# Mutating a minibinder against a putative pre-16S rRNA nuclease from Actinomycetes

Target: MNKGRKLGLDFGSTRIGVAICDPDGILATPFSTLPSGPGLLDEISSICKSEEIVAIVVGLPRSLSGEISHAANLVNDFKAQLTAHLPDLPILTFDERFTTTLANQALRASGRSAKEGRAVIDQIAAVNILQSYLDANG

Starting binder: SEEEERERIRRSLIDFGREMRRPFEGLFRELEERYREAEAEEDKELIRRDREILKAVMEERFARFRRATQ

Structure prediction before any mutation:
Amino acid sequence: MNKGRKLGLDFGSTRIGVAICDPDGILATPFSTLPSGPGLLDEISSICKSEEIVAIVVGLPRSLSGEISHAANLVNDFKAQLTAHLPDLPILTFDERFTTTLANQALRASGRSAKEGRAVIDQIAAVNILQSYLDANG
Amino acid sequence: SEEEERERIRRSLIDFGREMRRPFEGLFRELEERYREAEAEEDKELIRRDREILKAVMEERFARFRRATQ
Repeated sequence: MNKGRKLGLDFGSTRIGVAICDPDGILATPFSTLPSGPGLLDEISSICKSEEIVAIVVGLPRSLSGEISHAANLVNDFKAQLTAHLPDLPILTFDERFTTTLANQALRASGRSAKEGRAVIDQIAAVNILQSYLDANG
Repeated sequence: SEEEERERIRRSLIDFGREMRRPFEGLFRELEERYREAEAEEDKELIRRDREILKAVMEERFARFRRATQ
């Protein structure tokens, strides 16, 4: 929708995967992994300022049954915190069920892990969320 | 000329693709380093799986980009 760089977030209780796109909204690329905890919202705000972000896209997990999961509730709470912290910046969700590539399917099958060595996967999850948003809204 | 314009556009797209690959290449190096450091076979297998996922994402991503350069 808006032209400019967008940030994609894969929210988790331990870590947040972060992806960014080019100013024209063509390609999502890995950006970083942030710890969940005190200072997270300030760090996201700092990134948004320095990279001139025009919108944030947060992945919204859904259960296989379509019911609102505990994870989805945590994401909705996080979105509310982001909105309060960054009132002039659009904060959007993207339903992760609409990420349909083979790579996305393999990522979903692998699950999430609290293991420190999975920070790369968190960033790739964020890339898939942001790229799917760009493809659907481009 | 139109031929010169097409070549300039093609080079610009190739340069863009190279720049966009760099963050993914950084993640490959990180996974390779973690693989060398891992002691448990379970952890090595997880890293191999993560590397396969990263490779698949890159290939899918840049396939669409190759289409744009034709």

All structures and binding changes here come from a computational model, not from measurement.

## Round 1: E60→F

Q: With E60→F, does the binder's predicted hold differ from that of the reference, the best design so far?

A: Yes, it loses hold, so the starting design remains the reference. On binder helix 2, E60 hydrogen-bonds to target T101. Phenylalanine cannot replace that bond and finds no lasting contact, which probably explains the loss.

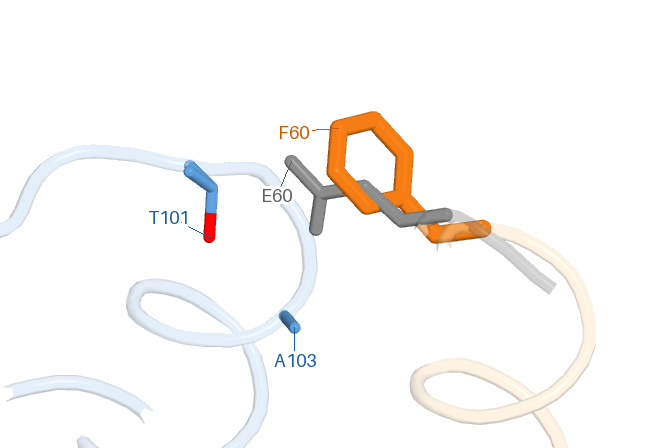
E60→F near target T101 and A103, with the old side chain gray, the new one orange and target residues blue. Here and below, any dashes link polar atoms that lie close in one sampled model; the text goes by what most predictions agree on, which may be fewer bonds.

## Round 2: F24→Y/L31→K/L54→V

Q: Is the target expected to be bound less tightly after F24→Y/L31→K/L54→V?

A: Yes, much less tightly, and the mutations are dropped. On helix 1, Y24 and K31 add hydrogen bonds to the backbone of target A28 and G117, respectively. However, K31 brings charge beside hydrophobic target V120, and on helix 2, V54 only grazes target I124, which leucine covers. Poorer hydrophobic packing is plausible, but no single mutation can be blamed.

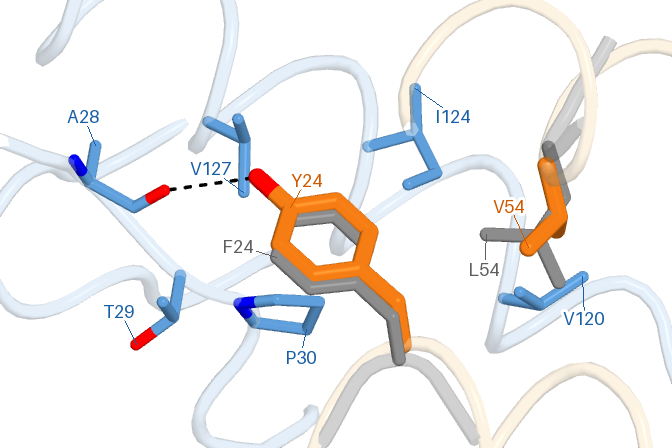
F24→Y/L54→V near target A28, T29, P30, V120 and I124.

## Round 3: R34→S/D43→S/I53→A

Q: Is R34→S/D43→S/I53→A predicted to be a poorer binder than the reference?

A: Yes, poorer, so the reference stays. All three side chains shrink. Binder position 34 loses target G117, position 43 loses its salt bridge to target K115, and position 53 now scarcely reaches target A106, L107 and I121. Any of these losses could contribute.

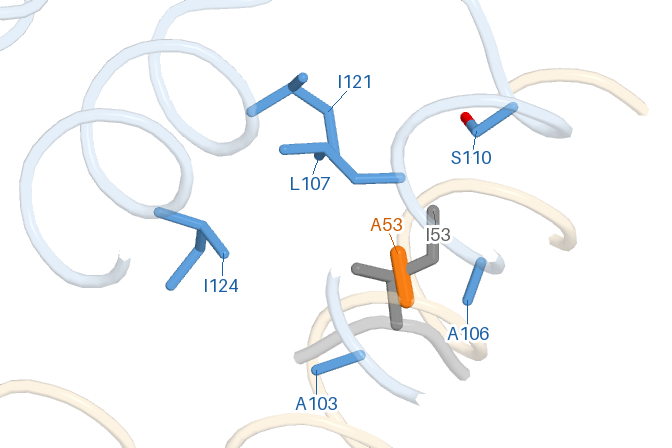
I53→A near target A106, L107 and I121.

## Round 4: R61→Q

Q: If we swap in R61→Q, does the modelled hold change?

A: Yes, it improves, making this the reference. On helix 2, glutamine keeps arginine's hydrogen bond to target Q131, trades contact with target L27 for V127, and adds a hydrogen bond to the target's A28 backbone. The shorter, neutral amide seems to fit this site better. Elsewhere, binder R8 gains a salt bridge to target D24.

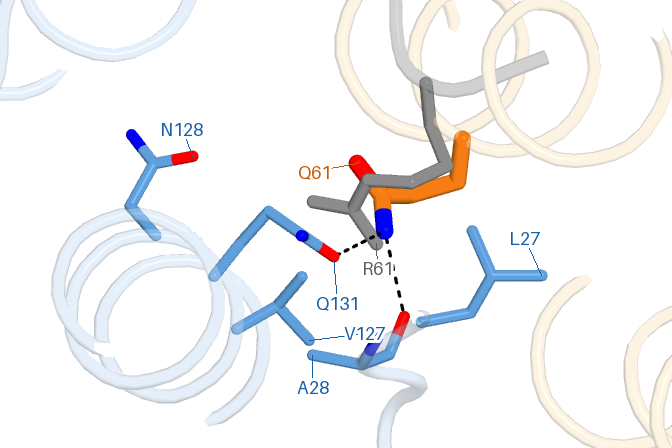
R61→Q near target L27, A28, V127 and Q131.

## Round 5: V57→L

Q: Will predicted binding be weaker after V57→L?

A: No, about equally tight, and valine stays. The longer leucine on helix 2 reaches target A103 and V127 as well as I124. Neighbouring binder I53 shifts from target I121 to I124, so packing may be rearranged more than improved.

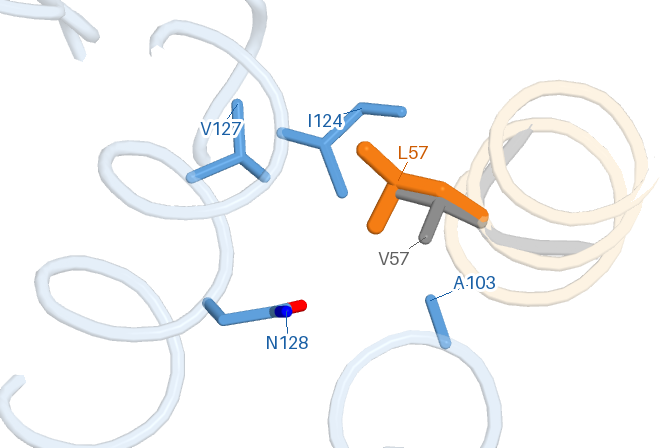
V57→L near target A103, I124 and V127.

## Round 6: R34→K

Q: Is R34→K a poorer binder in the model?

A: No, roughly equivalent, and arginine stays. Both long, positive side chains reach from helix 1 to target G117, so the swap changes little.

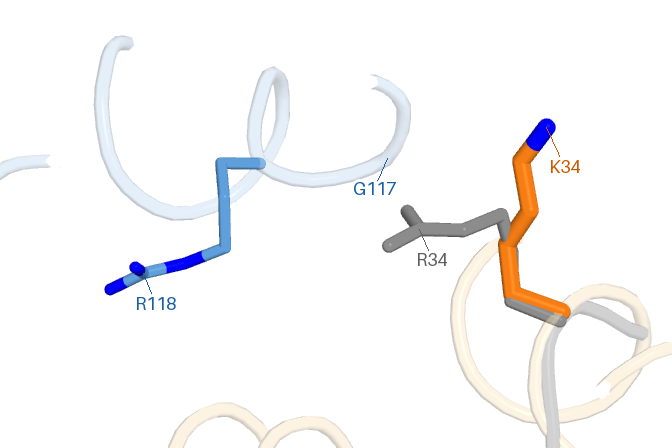
R34→K near target G117 and R118.

## Round 7: L54→R

Q: Does L54→R alter the predicted hold?

A: Yes, it weakens, and leucine stays. Arginine on helix 2 touches target V120 as well as I124, but its charge probably suits this hydrophobic patch poorly. Binder L31 also loses target V120, and binder D43 loses its salt bridge to target K115.

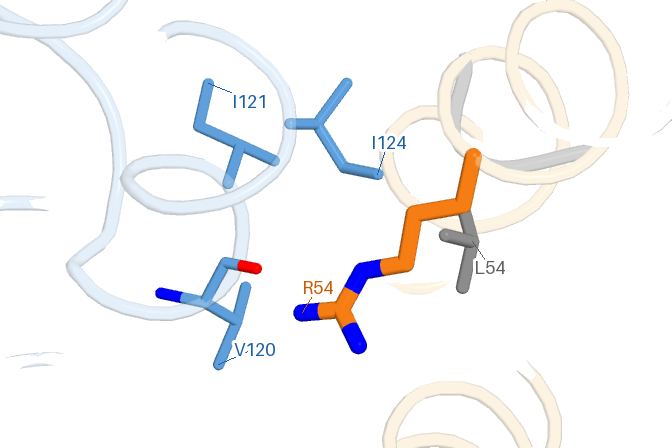
L54→R near target V120, I121 and I124.

## Round 8: F65→L

Q: Is the target expected to be held less tightly after F65→L?

A: No, more tightly, and this becomes the reference. Near the end of helix 2, either side chain rests against target L27. The smaller leucine may fit more comfortably, but the contacts do not explain the gain.

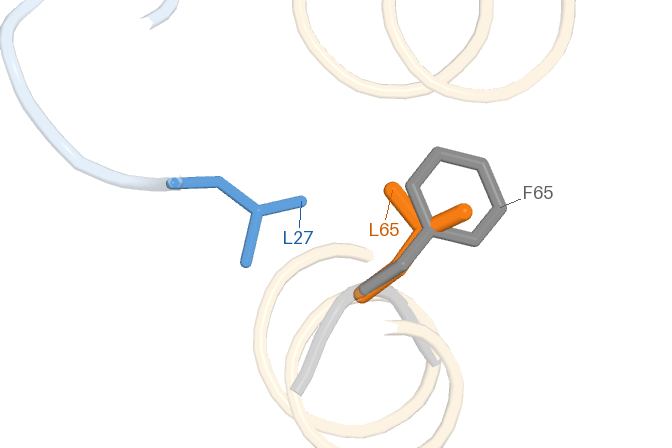
F65→L beside target L27.

## Round 9: P23→A/A56→I/V57→L

Q: Does P23→A/A56→I/V57→L make a poorer predicted binder?

A: No, a better one, and all three join the reference. On helix 2, I56 reaches target L102 and A103, where alanine has no stable contact, while L57 spans target A103, I124 and V127. Binder A23 keeps proline's contact with target P30 and may steady helix 1. V57→L alone makes little difference in round 5, hinting that the other mutations or the combination matter.

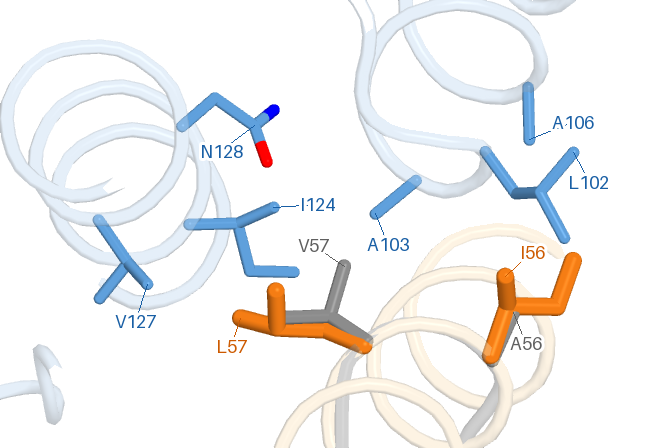
A56→I/V57→L near target L102, A103, I124 and V127.

## Round 10: I9→L

Q: With I9→L, is the computed hold any different?

A: Not really, so isoleucine stays. Early in helix 1, leucine settles against target D24 and I26, which isoleucine only brushes. Binder L13 loses target L27, perhaps offsetting that.

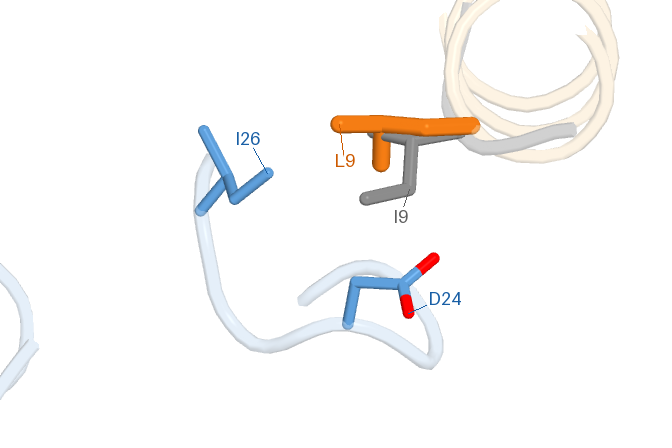
I9→L near target D24 and I26.

## Round 11: L46→I

Q: Will L46→I loosen predicted binding?

A: No, it is about as tight, and leucine stays. Isoleucine on helix 2 keeps target R118 and adds K115. Either isomer can presumably lie along the hydrocarbon stems of such charged residues.

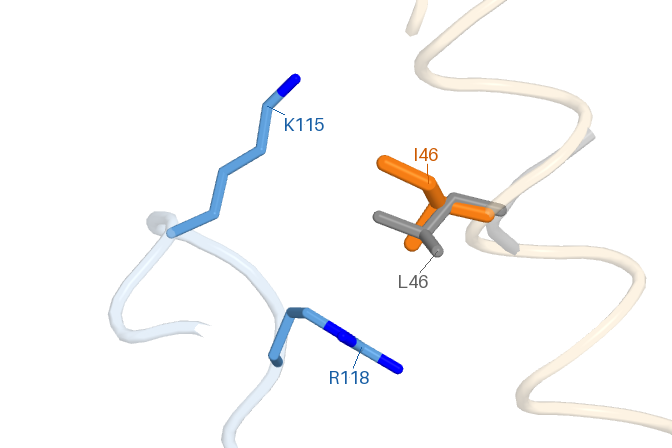
L46→I near target K115 and R118.

## Round 12: F24→Y

Q: Is F24→Y alone expected to bind more poorly than the reference?

A: No, about equally, and phenylalanine stays. Both rings on helix 1 meet target P30, and the hydroxyl adds no hydrogen bond here. This points toward L31→K or L54→V as the trouble in round 2, although the reference has since changed.

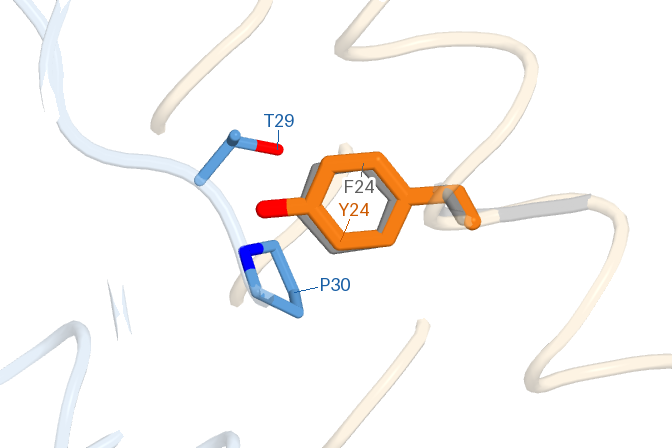
F24→Y near target T29 and P30.

## Round 13: F16→L/E19→D/L31→Y

Q: If we swap in F16→L/E19→D/L31→Y, does the modelled hold change?

A: Yes, it weakens greatly, and the reference stays. All three sit on helix 1. L16 keeps target D22 and L27 but loses phenylalanine's reach to C21, A28 and T29. The shorter D19 loses the salt bridge to target R5, while Y31 still meets target V120. The lost contacts are plausible causes, though their effects cannot be separated.

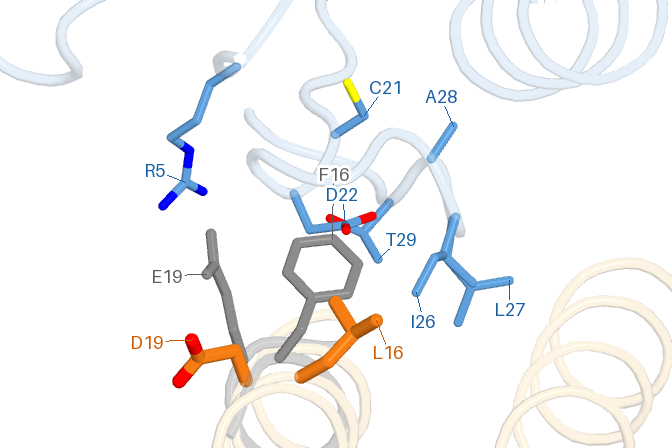
F16→L/E19→D near target R5, C21, D22, L27, A28 and T29.

## Round 14: E19→G/M20→N/L27→Y

Q: Is binding predicted to be less tight after E19→G/M20→N/L27→Y?

A: Yes, far less tight, so these are dropped. Binder G19 loses the salt bridge to target R5 and may destabilize helix 1. Binder N20 exchanges methionine's packing against target L27 and T29 for a hydrogen bond to T29. Binder Y27 keeps target P30, V120 and Q123, adding a hydrogen bond to Q123. The new bonds apparently cannot offset the combined losses.

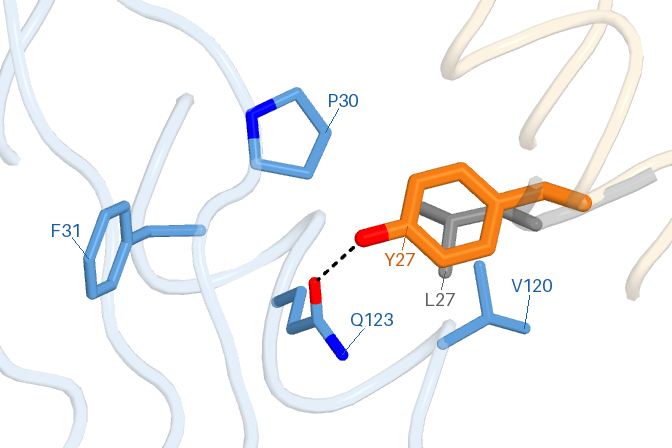
Binder L27→Y near target P30, V120 and Q123.

## Round 15: I53→L

Q: Is I53→L a poorer binder in the model?

A: No, a comparable one, and isoleucine stays. Leucine on helix 2 loses target I124 but keeps A106 and L107, suggesting that similar hydrophobic bulk suffices.

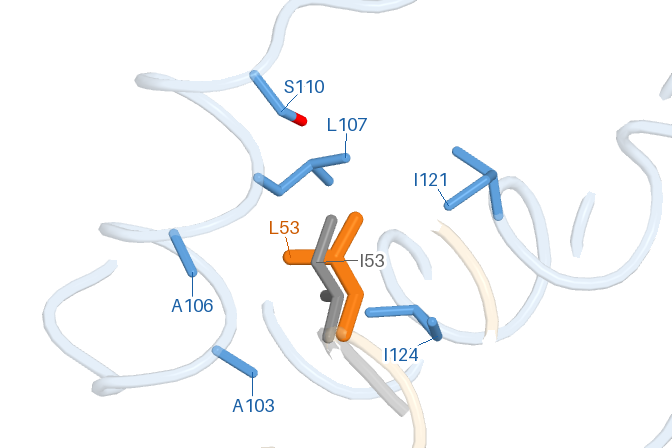
I53→L near target A106, L107 and I124.

## Round 16: F16→H

Q: Does F16→H change the predicted hold?

A: Not appreciably, so phenylalanine stays. Histidine on helix 1 retains target C21, D22 and L27, and hydrogen-bonds to target T29 and the L27 backbone. These bonds may compensate for its reduced packing.

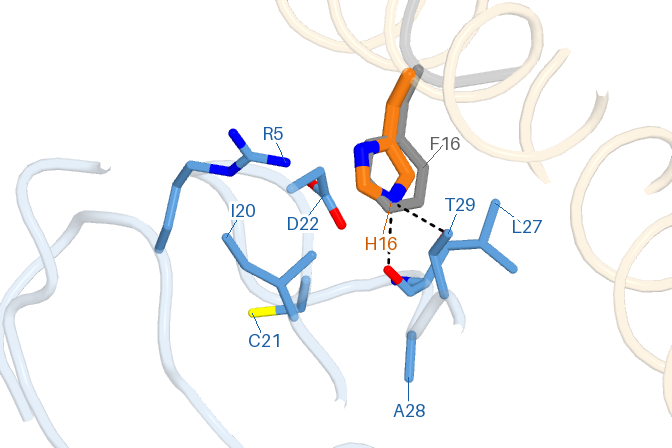
F16→H near target C21, D22, L27 and T29.

## The resulting design

The best design comes from round 9 and carries P23→A/A56→I/V57→L/R61→Q/F65→L. It is predicted to bind far better than the starting binder, with a confidently modelled interface.

Final binder: SEEEERERIRRSLIDFGREMRRAFEGLFRELEERYREAEAEEDKELIRRDREILKILMEEQFARLRRATQ

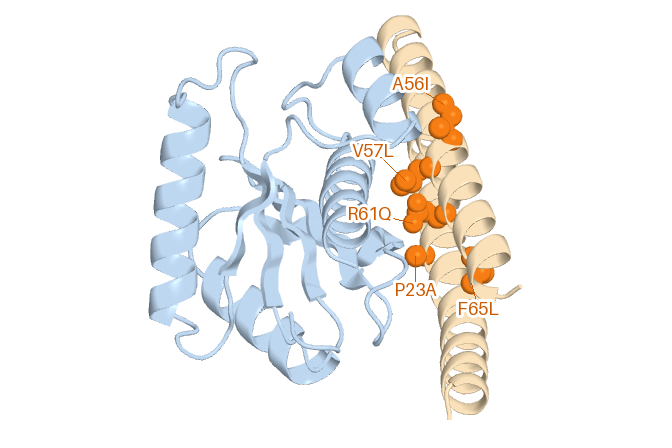
The final complex, with the target pale blue, the binder pale orange and side chains that differ from the start as orange spheres.

## What this target wants

On binder helix 2, the predictions favor substantial hydrophobic side chains at 53, 54, 56 and 57, covering target L102, A103, A106, L107, V120, I124 and V127. Beside them, they favor polar E60 near target T101, Q61 bonding to target A28 and Q131, and leucine over phenylalanine at 65.

On helix 1, the favored design places a ring at 16, where histidine also serves, and hydrophobic residues at 20, 24, 27 and 31 along target L27, T29, P30 and V120. It retains salt bridges from binder E19 and D43 to target R5 and K115, though neither is tested alone.

The predictions disfavor phenylalanine at 60, arginine at 54, and combinations that shrink interface side chains or trade hydrophobic packing for polar groups. An extra contact alone often leaves predicted binding unchanged.